# A minibinder for a DUF427 domain-containing protein

The target is a bacterial DUF427 domain-containing protein.

Target sequence: MDNPAPGFSQFPNHRITATRTPSHVRVLAGGREIADSRAAFLVHETRHDPVWYLPPEDVERHVLAPSETRTYCPFKGYASYWTIELPDTRLEDAVWAYLEPYDECRPLTGYFAFYPDRVTIEVDGEPQRPT

Starting binder sequence: GLEAALREAERKARELERELRRAGYDVTVTVEPSYHPDASDPATAFRLVITASDGAIVEVPADRVNPARVRIFLDRNGPYQGPNSARLLAQYP

The predicted pose of the binder on its target:
């Protein structure tokens, strides 16, 4: 069944690209590695900083507590949120994913993304700075 | 109780709506039942739903409302981008 994003009708120049990369992406929270992937997407989107989306199997999901927070994007759909819960660190709503994205973002289904001011993201050993 | 939790959620909704409008967001804030409340804690019974005139929607637990985080979810500013499209729409003059 087709599920096209409605936002493109109003904003036809909006662009989203998802590029799979073999880069070694690690995510650290509170000094602990909570994700490690060589199968991430790097997503570029109009008027957004680039965002890493990691497959769920590469994320330590047992430290992720589901949240009641949801946001809606007319290009991607509803995002669900998780809180990172570690023994000495709680990062509320620091993680999101699109569990039922619109067609244009279907490859990102269930992939986790992280707020870069709440976690450290390393790419090929290099910490990435929030932009 | 539940009635008190609803009144508090409604108070928070009005306060958040005023604060966001003062900050330049064209939003309405309403109260809805939570998807997964903790039955032993009435404070978890409600969520706030922020609806922007441009179609953006943000839903947060009423008992854990942080206006600065809500602004980040709606945010048209800079590097702390999440999945929310409100940033895009707010930056078109």
């Amino acid at each position: 069944m087709d599920n096209p994003a409605p936002g493109f009708s109003q904003f036809p120049n909006h662009r989203i690209t998802a590029t799979r990369t073999p880069s070694h992406v690690r995510v650290l929270a509170g000094g602990r590695e909570i994700a490690d992937s060589r199968a991430a997407f790097l997503v570029h989107e109009t008027r957004h900083d680039p965002v890493w989306y990691l497959p769920p199997e590469d994320v330590e999901r047992h430290v992720l507590a589901p949240s009641e927070t949801r946001t809606y994007c007319p290009f991607k759909g509803y995002a669900s949120y998780w809180t990172i819960e570690l023994p000495d660190t709680r990062l509320e709503d620091a993680v999101w994913a699109y569990l039922e994205p619109y067609d244009e973002c279907r490859p990102l289904t269930g992939y986790f993304a992280f707020y870069p001011d709440r976690v450290t993201i390393e790419v090929d050993g290099e910490p990435q700075r929030p932009t | 109780g539940l009635e008190a939790a609803l009144r508090e959620a409604e108070r928070k909704a009005r306060e958040l709506e005023r604060e966001l409008r003062r900050a330049g967001y064209d939003v309405t804030v309403t109260v809805e039942p939570s998807y997964h409340p903790d039955a032993s804690d009435p404070a978890t019974a409600f969520r706030l739903v922020i609806t922007a005139s441009d179609g953006a929607i943000v839903e947060v637990p009423a008992d854990r409302v942080n206006p600065a985080r809500v602004r980040i979810f709606l945010d048209r500013n800079g590097p702390y981008q999440g999945p929310n499209s409100a940033r895009l729409l707010a930056q078109y003059p």

All structures and effects on binding are computed rather than measured, with each outcome reflecting how a structure prediction model judges the interface.

## Trial 1: F73Y

F73, in the binder's second helix, nestles against target T69, T71, Y81, D93 and Y115. With F73Y, the binder is predicted to hold the target less firmly. The variant has no reliable placement, so its contacts are unknown. Tyrosine adds only a hydroxyl, which may lack room or a hydrogen-bond partner at this site. The starting design remains the template, the best design so far and the basis for the next change.

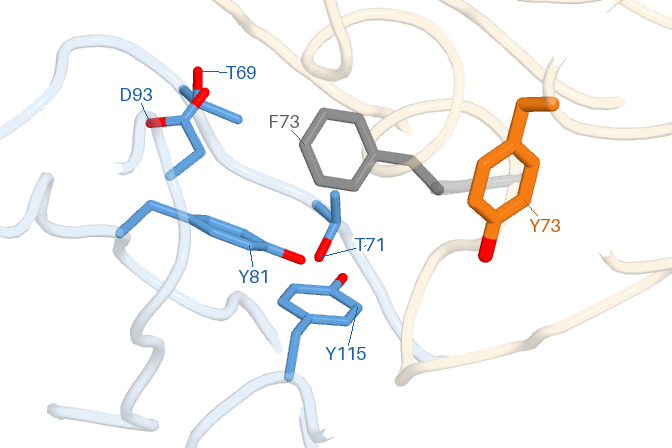
F73Y is overlaid on the template's pose near target T69, T71, Y81, D93 and Y115, with the old side chain gray, the new one orange and target residues blue. Each close-up shows one of several predicted models, with close polar atoms joined by dashes; the text follows the consensus of the predictions, so the two can differ.

## Trial 2: V58P+V60I+S85R

On the binder's third strand, V58 rests against target T71 and V60 grazes target T69. Binder S85, in the third helix, has no lasting contact. V58P+V60I+S85R on the binder sends predicted binding down relative to the template, which is kept. No dependable complex emerges. Proline lacks an amide hydrogen and could distort the strand that pairs with the target, but its effect cannot be separated from the other two changes.

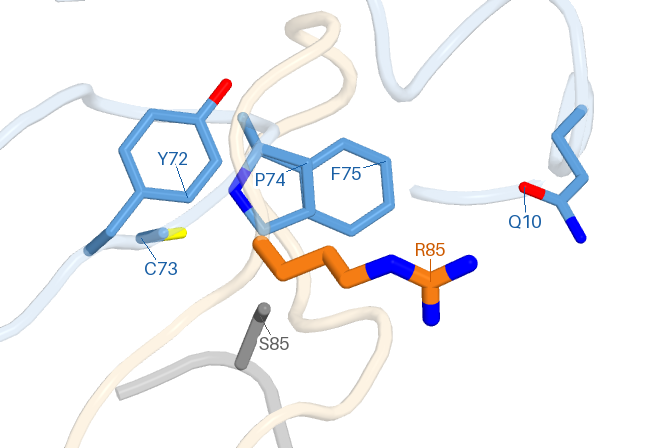
S85R is overlaid on the template's pose, with target Q10, Y72, C73, P74 and F75.

## Trial 3: E59L

Binder E59, on the third strand, lies against target R70, and a hydrogen bond joins their backbones. If E59L is tested, it is expected to come out behind the template, so it is dropped. Its modelled position is uncertain. Leucine can form the same backbone bond, which suggests that the loss comes from putting a nonpolar side chain beside the charged arginine.

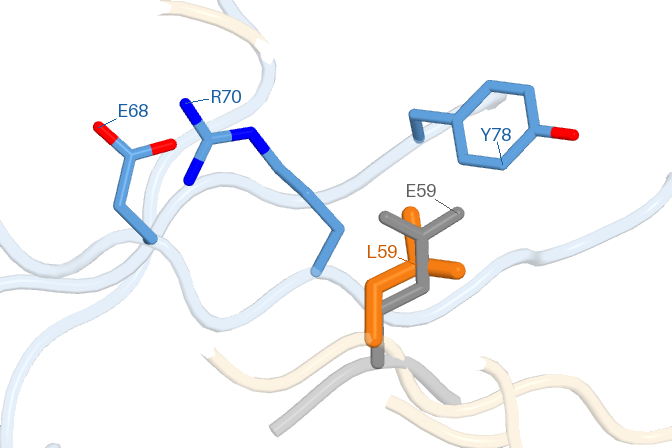
E59L is shown with target E68, R70 and Y78.

## Trial 4: R69L+Y80H+P83K

Binder R69, in the second helix, sits near the like charge of target R118. The binder's loop residue Y80 brushes target Y115, while its P83, in the third helix, makes no steady contact. Adding R69L+Y80H+P83K to the binder is predicted to make binding weaker, and the template stands. The new contacts cannot be assigned. Any relief of charge repulsion appears to be outweighed, though no single change can be blamed.

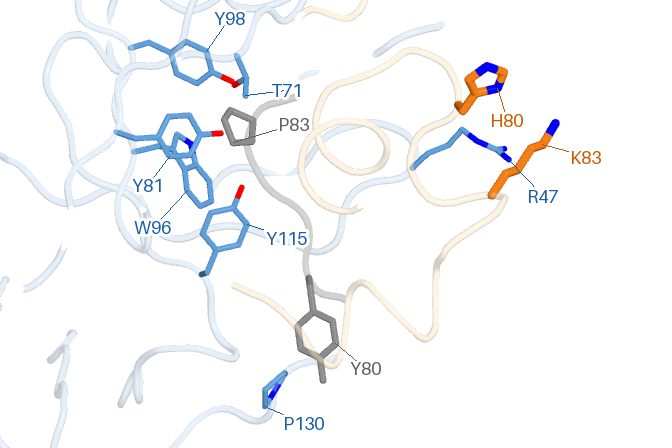
Y80H and P83K are overlaid on the template's pose, with target residues including R47, Y81, W96 and Y115.

## Trial 5: V58Y

Binder V58 contacts target T71 from between the two third-strand residues that bond to the target's backbone. The computed binding verdict for V58Y is a worsening, so valine stays. The variant finds no convincing position. A compact, β-branched side chain suits a strand, and a bulky ring may keep the two backbones from meeting closely.

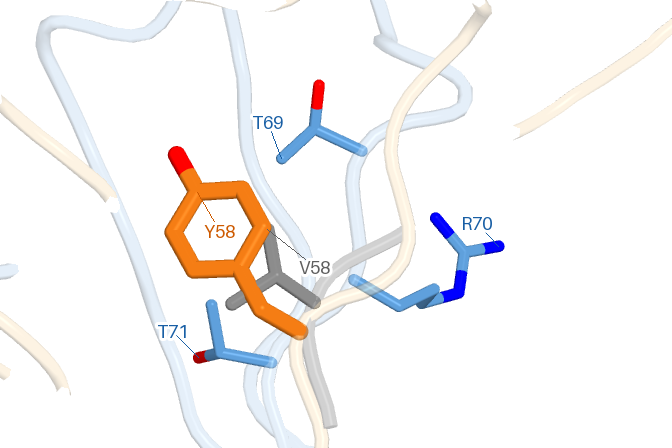
V58Y is shown with target T69, R70 and T71.

## Trial 6: S40D+E59Q+P83E

Binder S40, in a loop, and P83, in the third helix, have no stable target contacts, whereas E59 pairs with target R70. With S40D+E59Q+P83E, the binder is predicted to hold the target far more firmly, and this variant becomes the template.

Binder Q59 keeps the backbone bond and packing with target R70, while D40 and E83 still lack steady partners. The binder shifts as a whole: its I72 now meets target Y115, its R76 backbone hydrogen-bonds to target H48, and its N77 hydrogen-bonds to target T71. Packing is lost between binder Y35 and target R70, and between binder F73 and target D93. The new seating plausibly explains the gain, but which change brings it about is unresolved.

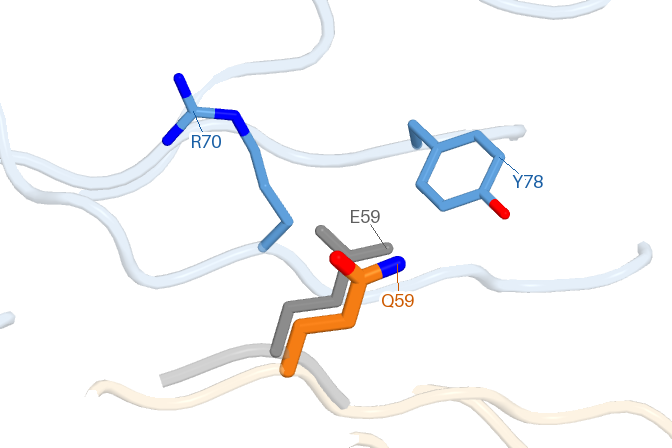
E59Q is shown with target R70 and Y78.

## Trial 7: I57Y

Binder I57, on the third strand, shares a backbone hydrogen bond with target Y72 and leans against that residue. I57Y on the binder takes predicted binding far below that of the template, and isoleucine is retained. No trustworthy arrangement is found. The larger ring may crowd target Y72 and disturb the strand pairing.

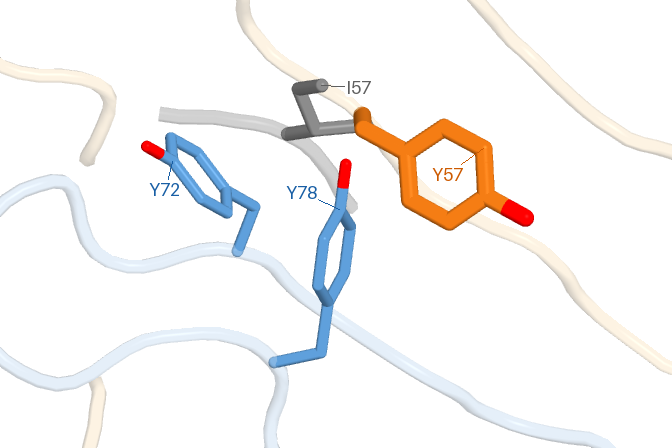
I57Y is shown with target Y72 and Y78.

## Trial 8: R69Y

In the template, R69 of the binder's second helix forms a salt bridge with target D117, though it remains near target R118. If R69Y is tested, it is expected to finish far behind the template, which is unchanged. The variant's contacts are undetermined. Neutral tyrosine cannot replace the salt bridge, which probably brings more than the neighboring positive charge costs.

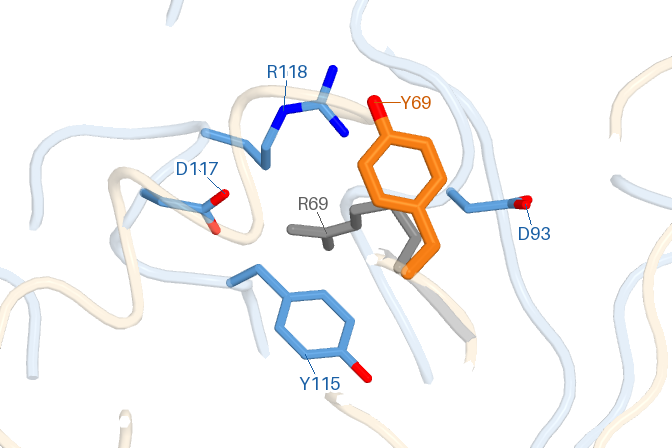
R69Y is overlaid on the template's pose, with target D93, Y115, D117 and R118.

## Trial 9: R64W

Binder R64 reaches from a loop to make a salt bridge with target E92, close to target R90. Adding R64W to the binder should, by prediction, make binding much weaker, so arginine stays. The complex is too uncertain to interpret. Loss of the ion pair is a likely cause, and the bulk of tryptophan may add to it.

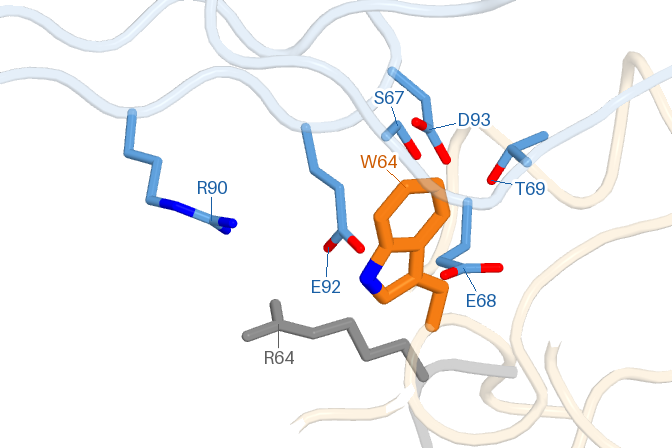
R64W is overlaid on the template's pose, with target residues including E68, R90, E92 and D93.

## Trial 10: Y80S

The binder's loop residue Y80 now only skims target F11, R47 and H48. For Y80S, the computed verdict is greatly worsened binding, and the change is discarded. No reliable binding mode appears. Such light contacts do not explain so large a loss, although the ring might help shape its loop.

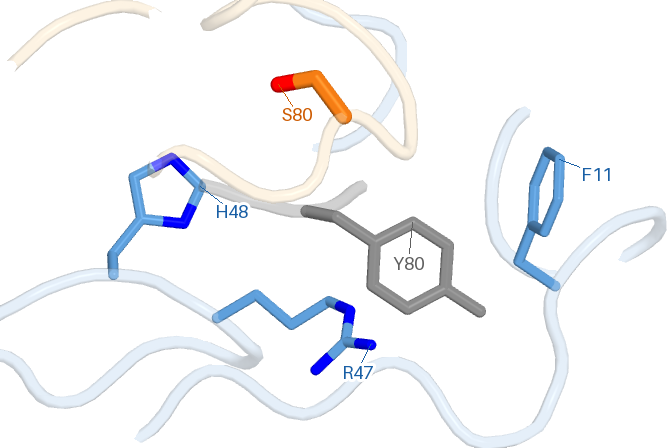
Y80S is shown with target F11, R47 and H48.

## Trial 11: L89F

L89, in the binder's third helix, lies against target D117 in the template. With L89F, the binder is predicted to grip the target much less firmly, so leucine remains. The variant cannot be placed with assurance. A broad, rigid ring may fit poorly here, either against the target or within the binder itself.

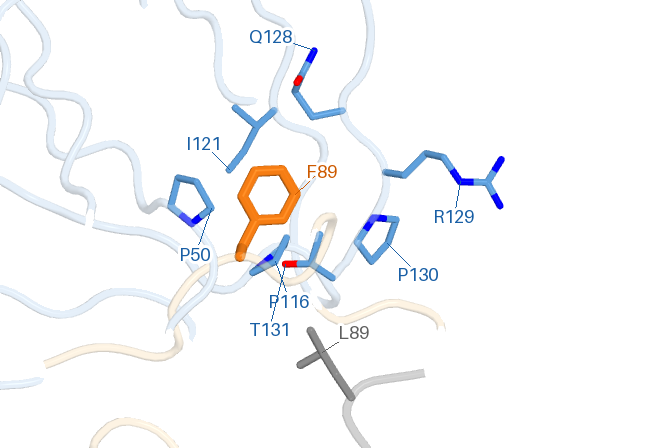
L89F is overlaid on the template's pose, with target residues including P50, P116, I121 and P130.

## Trial 12: S34H+G55W+Q59W

Binder S34, in a loop, lightly meets target E68. On the binder's third strand, G55 grazes target Y72 and P74, and Q59 pairs with target R70. S34H+G55W+Q59W on the binder drives predicted binding sharply down, and the template is kept. No credible contacts can be read. Two tryptophans could obstruct the pairing strand, but the three changes are not tested separately.

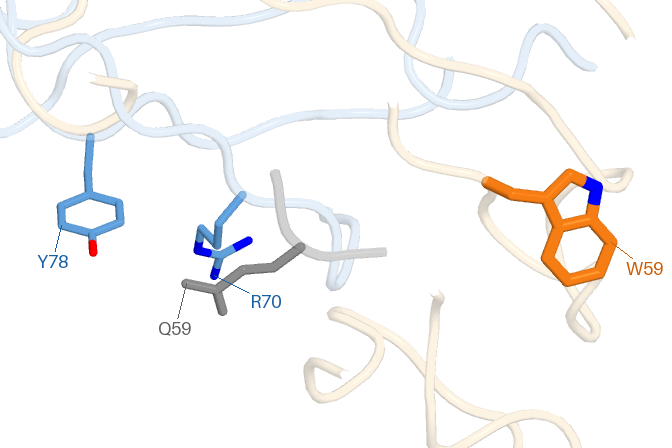
Q59W is overlaid on the template's pose, with target R70 and Y78.

## Trial 13: I57V+F73R+G78A

The binder's strand residue I57 pairs with target Y72, its helical F73 sits against target T69, T71, Y81 and Y115, and its loop residue G78 brushes target H48. If I57V+F73R+G78A is tested, it is expected to trail the template by a wide margin, so none of it is carried forward. Its placement is unresolved. Putting a charge in the phenylalanine's site is a plausible cost, though the shorter valine or the lost flexibility of glycine could also matter.

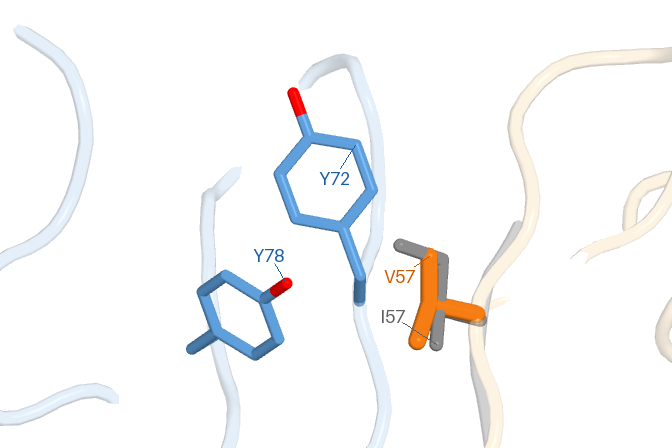
I57V is shown with target Y72 and Y78.

## Trial 14: P79A

Binder P79, in a loop, presses against target F11 and F75. Adding P79A to the binder is predicted to make binding tighter, and the variant becomes the template. Alanine makes only glancing contact with target R47 and H48, and binder Q81 loses its packing against target H48. These contacts alone do not account for the gain. Removing proline's backbone constraint may let the loop settle more favorably.

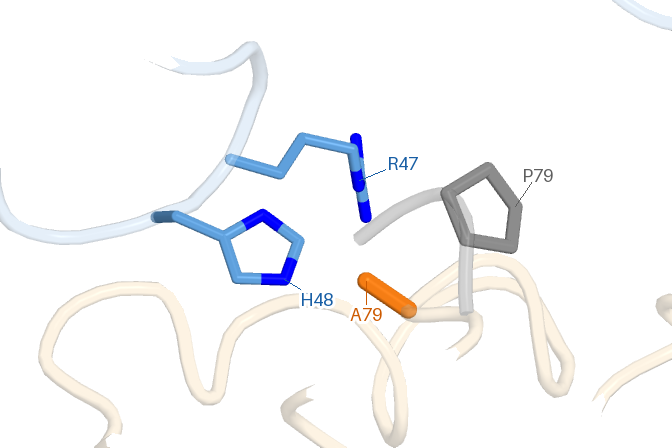
P79A is shown with target R47 and H48, with the old binder overlaid on the new pose.

## Trial 15: Q59N+Y80W+E83S

In this template, the binder's loop residue Y80 fits against target F11, H14, R47 and F75 and hydrogen-bonds to H14. Its strand residue Q59 pairs with target R70, while its helical E83 has no steady partner. The computed binding verdict on Q59N+Y80W+E83S is a large decline, and the template stands. The variant lacks a well-defined position. Tryptophan cannot reproduce tyrosine's shape or hydroxyl, and asparagine has less reach than glutamine. Either could contribute, as could E83S.

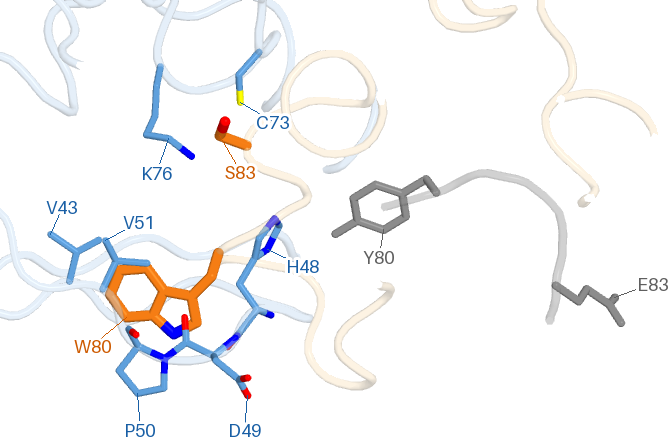
Y80W and E83S are overlaid on the template's pose, with target residues including H48, V51, C73 and K76.

## Trial 16: Y35V

Binder Y35, in a loop, hydrogen-bonds through its backbone to target E68. With Y35V, the binder is predicted to hold the target more firmly, and the change joins the template. Valine only brushes target E68, so direct contacts leave the gain unexplained. Tyrosine's packing against target R70 has been lost with the shift in trial 6, and a smaller residue may now suit the loop better.

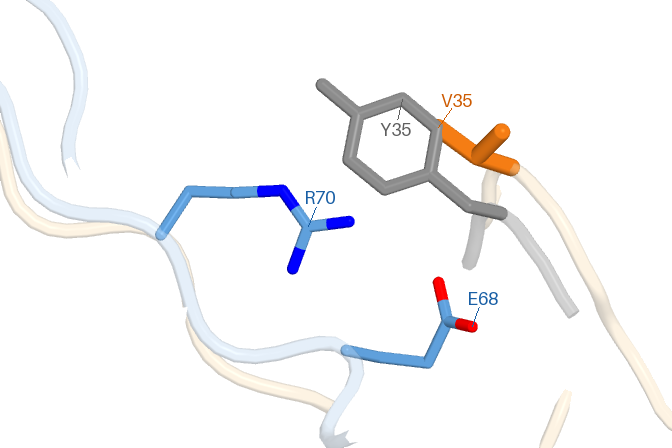
Y35V is shown with target E68 and R70.

## The resulting design

The best design overall carries Y35V+S40D+E59Q+P79A+P83E. It is predicted to bind far better than the starting design, and its interface is modelled with confidence.

Final binder sequence: GLEAALREAERKARELERELRRAGYDVTVTVEPSVHPDADDPATAFRLVITASDGAIVQVPADRVNPARVRIFLDRNGAYQGENSARLLAQYP

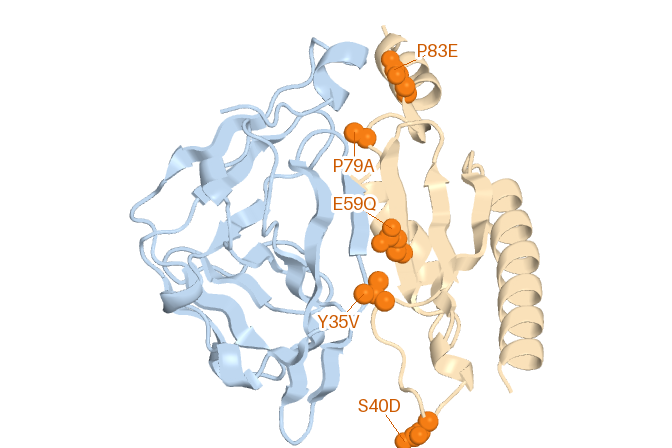
The whole final complex shows the target in pale blue and the binder in pale orange, with side chains that differ from the start as orange spheres.

## What this target wants from a binder

The predictions favor a binder strand paired with target R70 to Y72. Binder I57 and Q59 supply the backbone bonds, and V58 rests on target T71. Branched aliphatic side chains suit positions 57 and 58, and a long polar one suits 59. Aromatic replacements along this strand fare poorly, alone or in combination.

The binder's second helix adds hydrophobic packing through I72, against target Y115, and F73, against target T69, T71, Y81, D93 and Y115, where phenylalanine is preferred to tyrosine. Binder R76 and N77 hydrogen-bond to target H48 and T71, respectively. Arginines at binder positions 64 and 69 are favored as partners for target E92 and D117, despite nearby positive charges.

In the binder's loops, the predictions favor tyrosine at 80, facing target F11, H14, R47 and F75, and alanine over proline at 79, whose backbone bonds to target R47 in the final model. Valine is preferred to tyrosine at 35, beside binder H36 and its hydrogen bond to target E68. The changes to avoid are those that crowd the paired strand, trade the salt-bridging arginines for aromatic rings, enlarge L89 to phenylalanine, or replace the binder's F73 or Y80.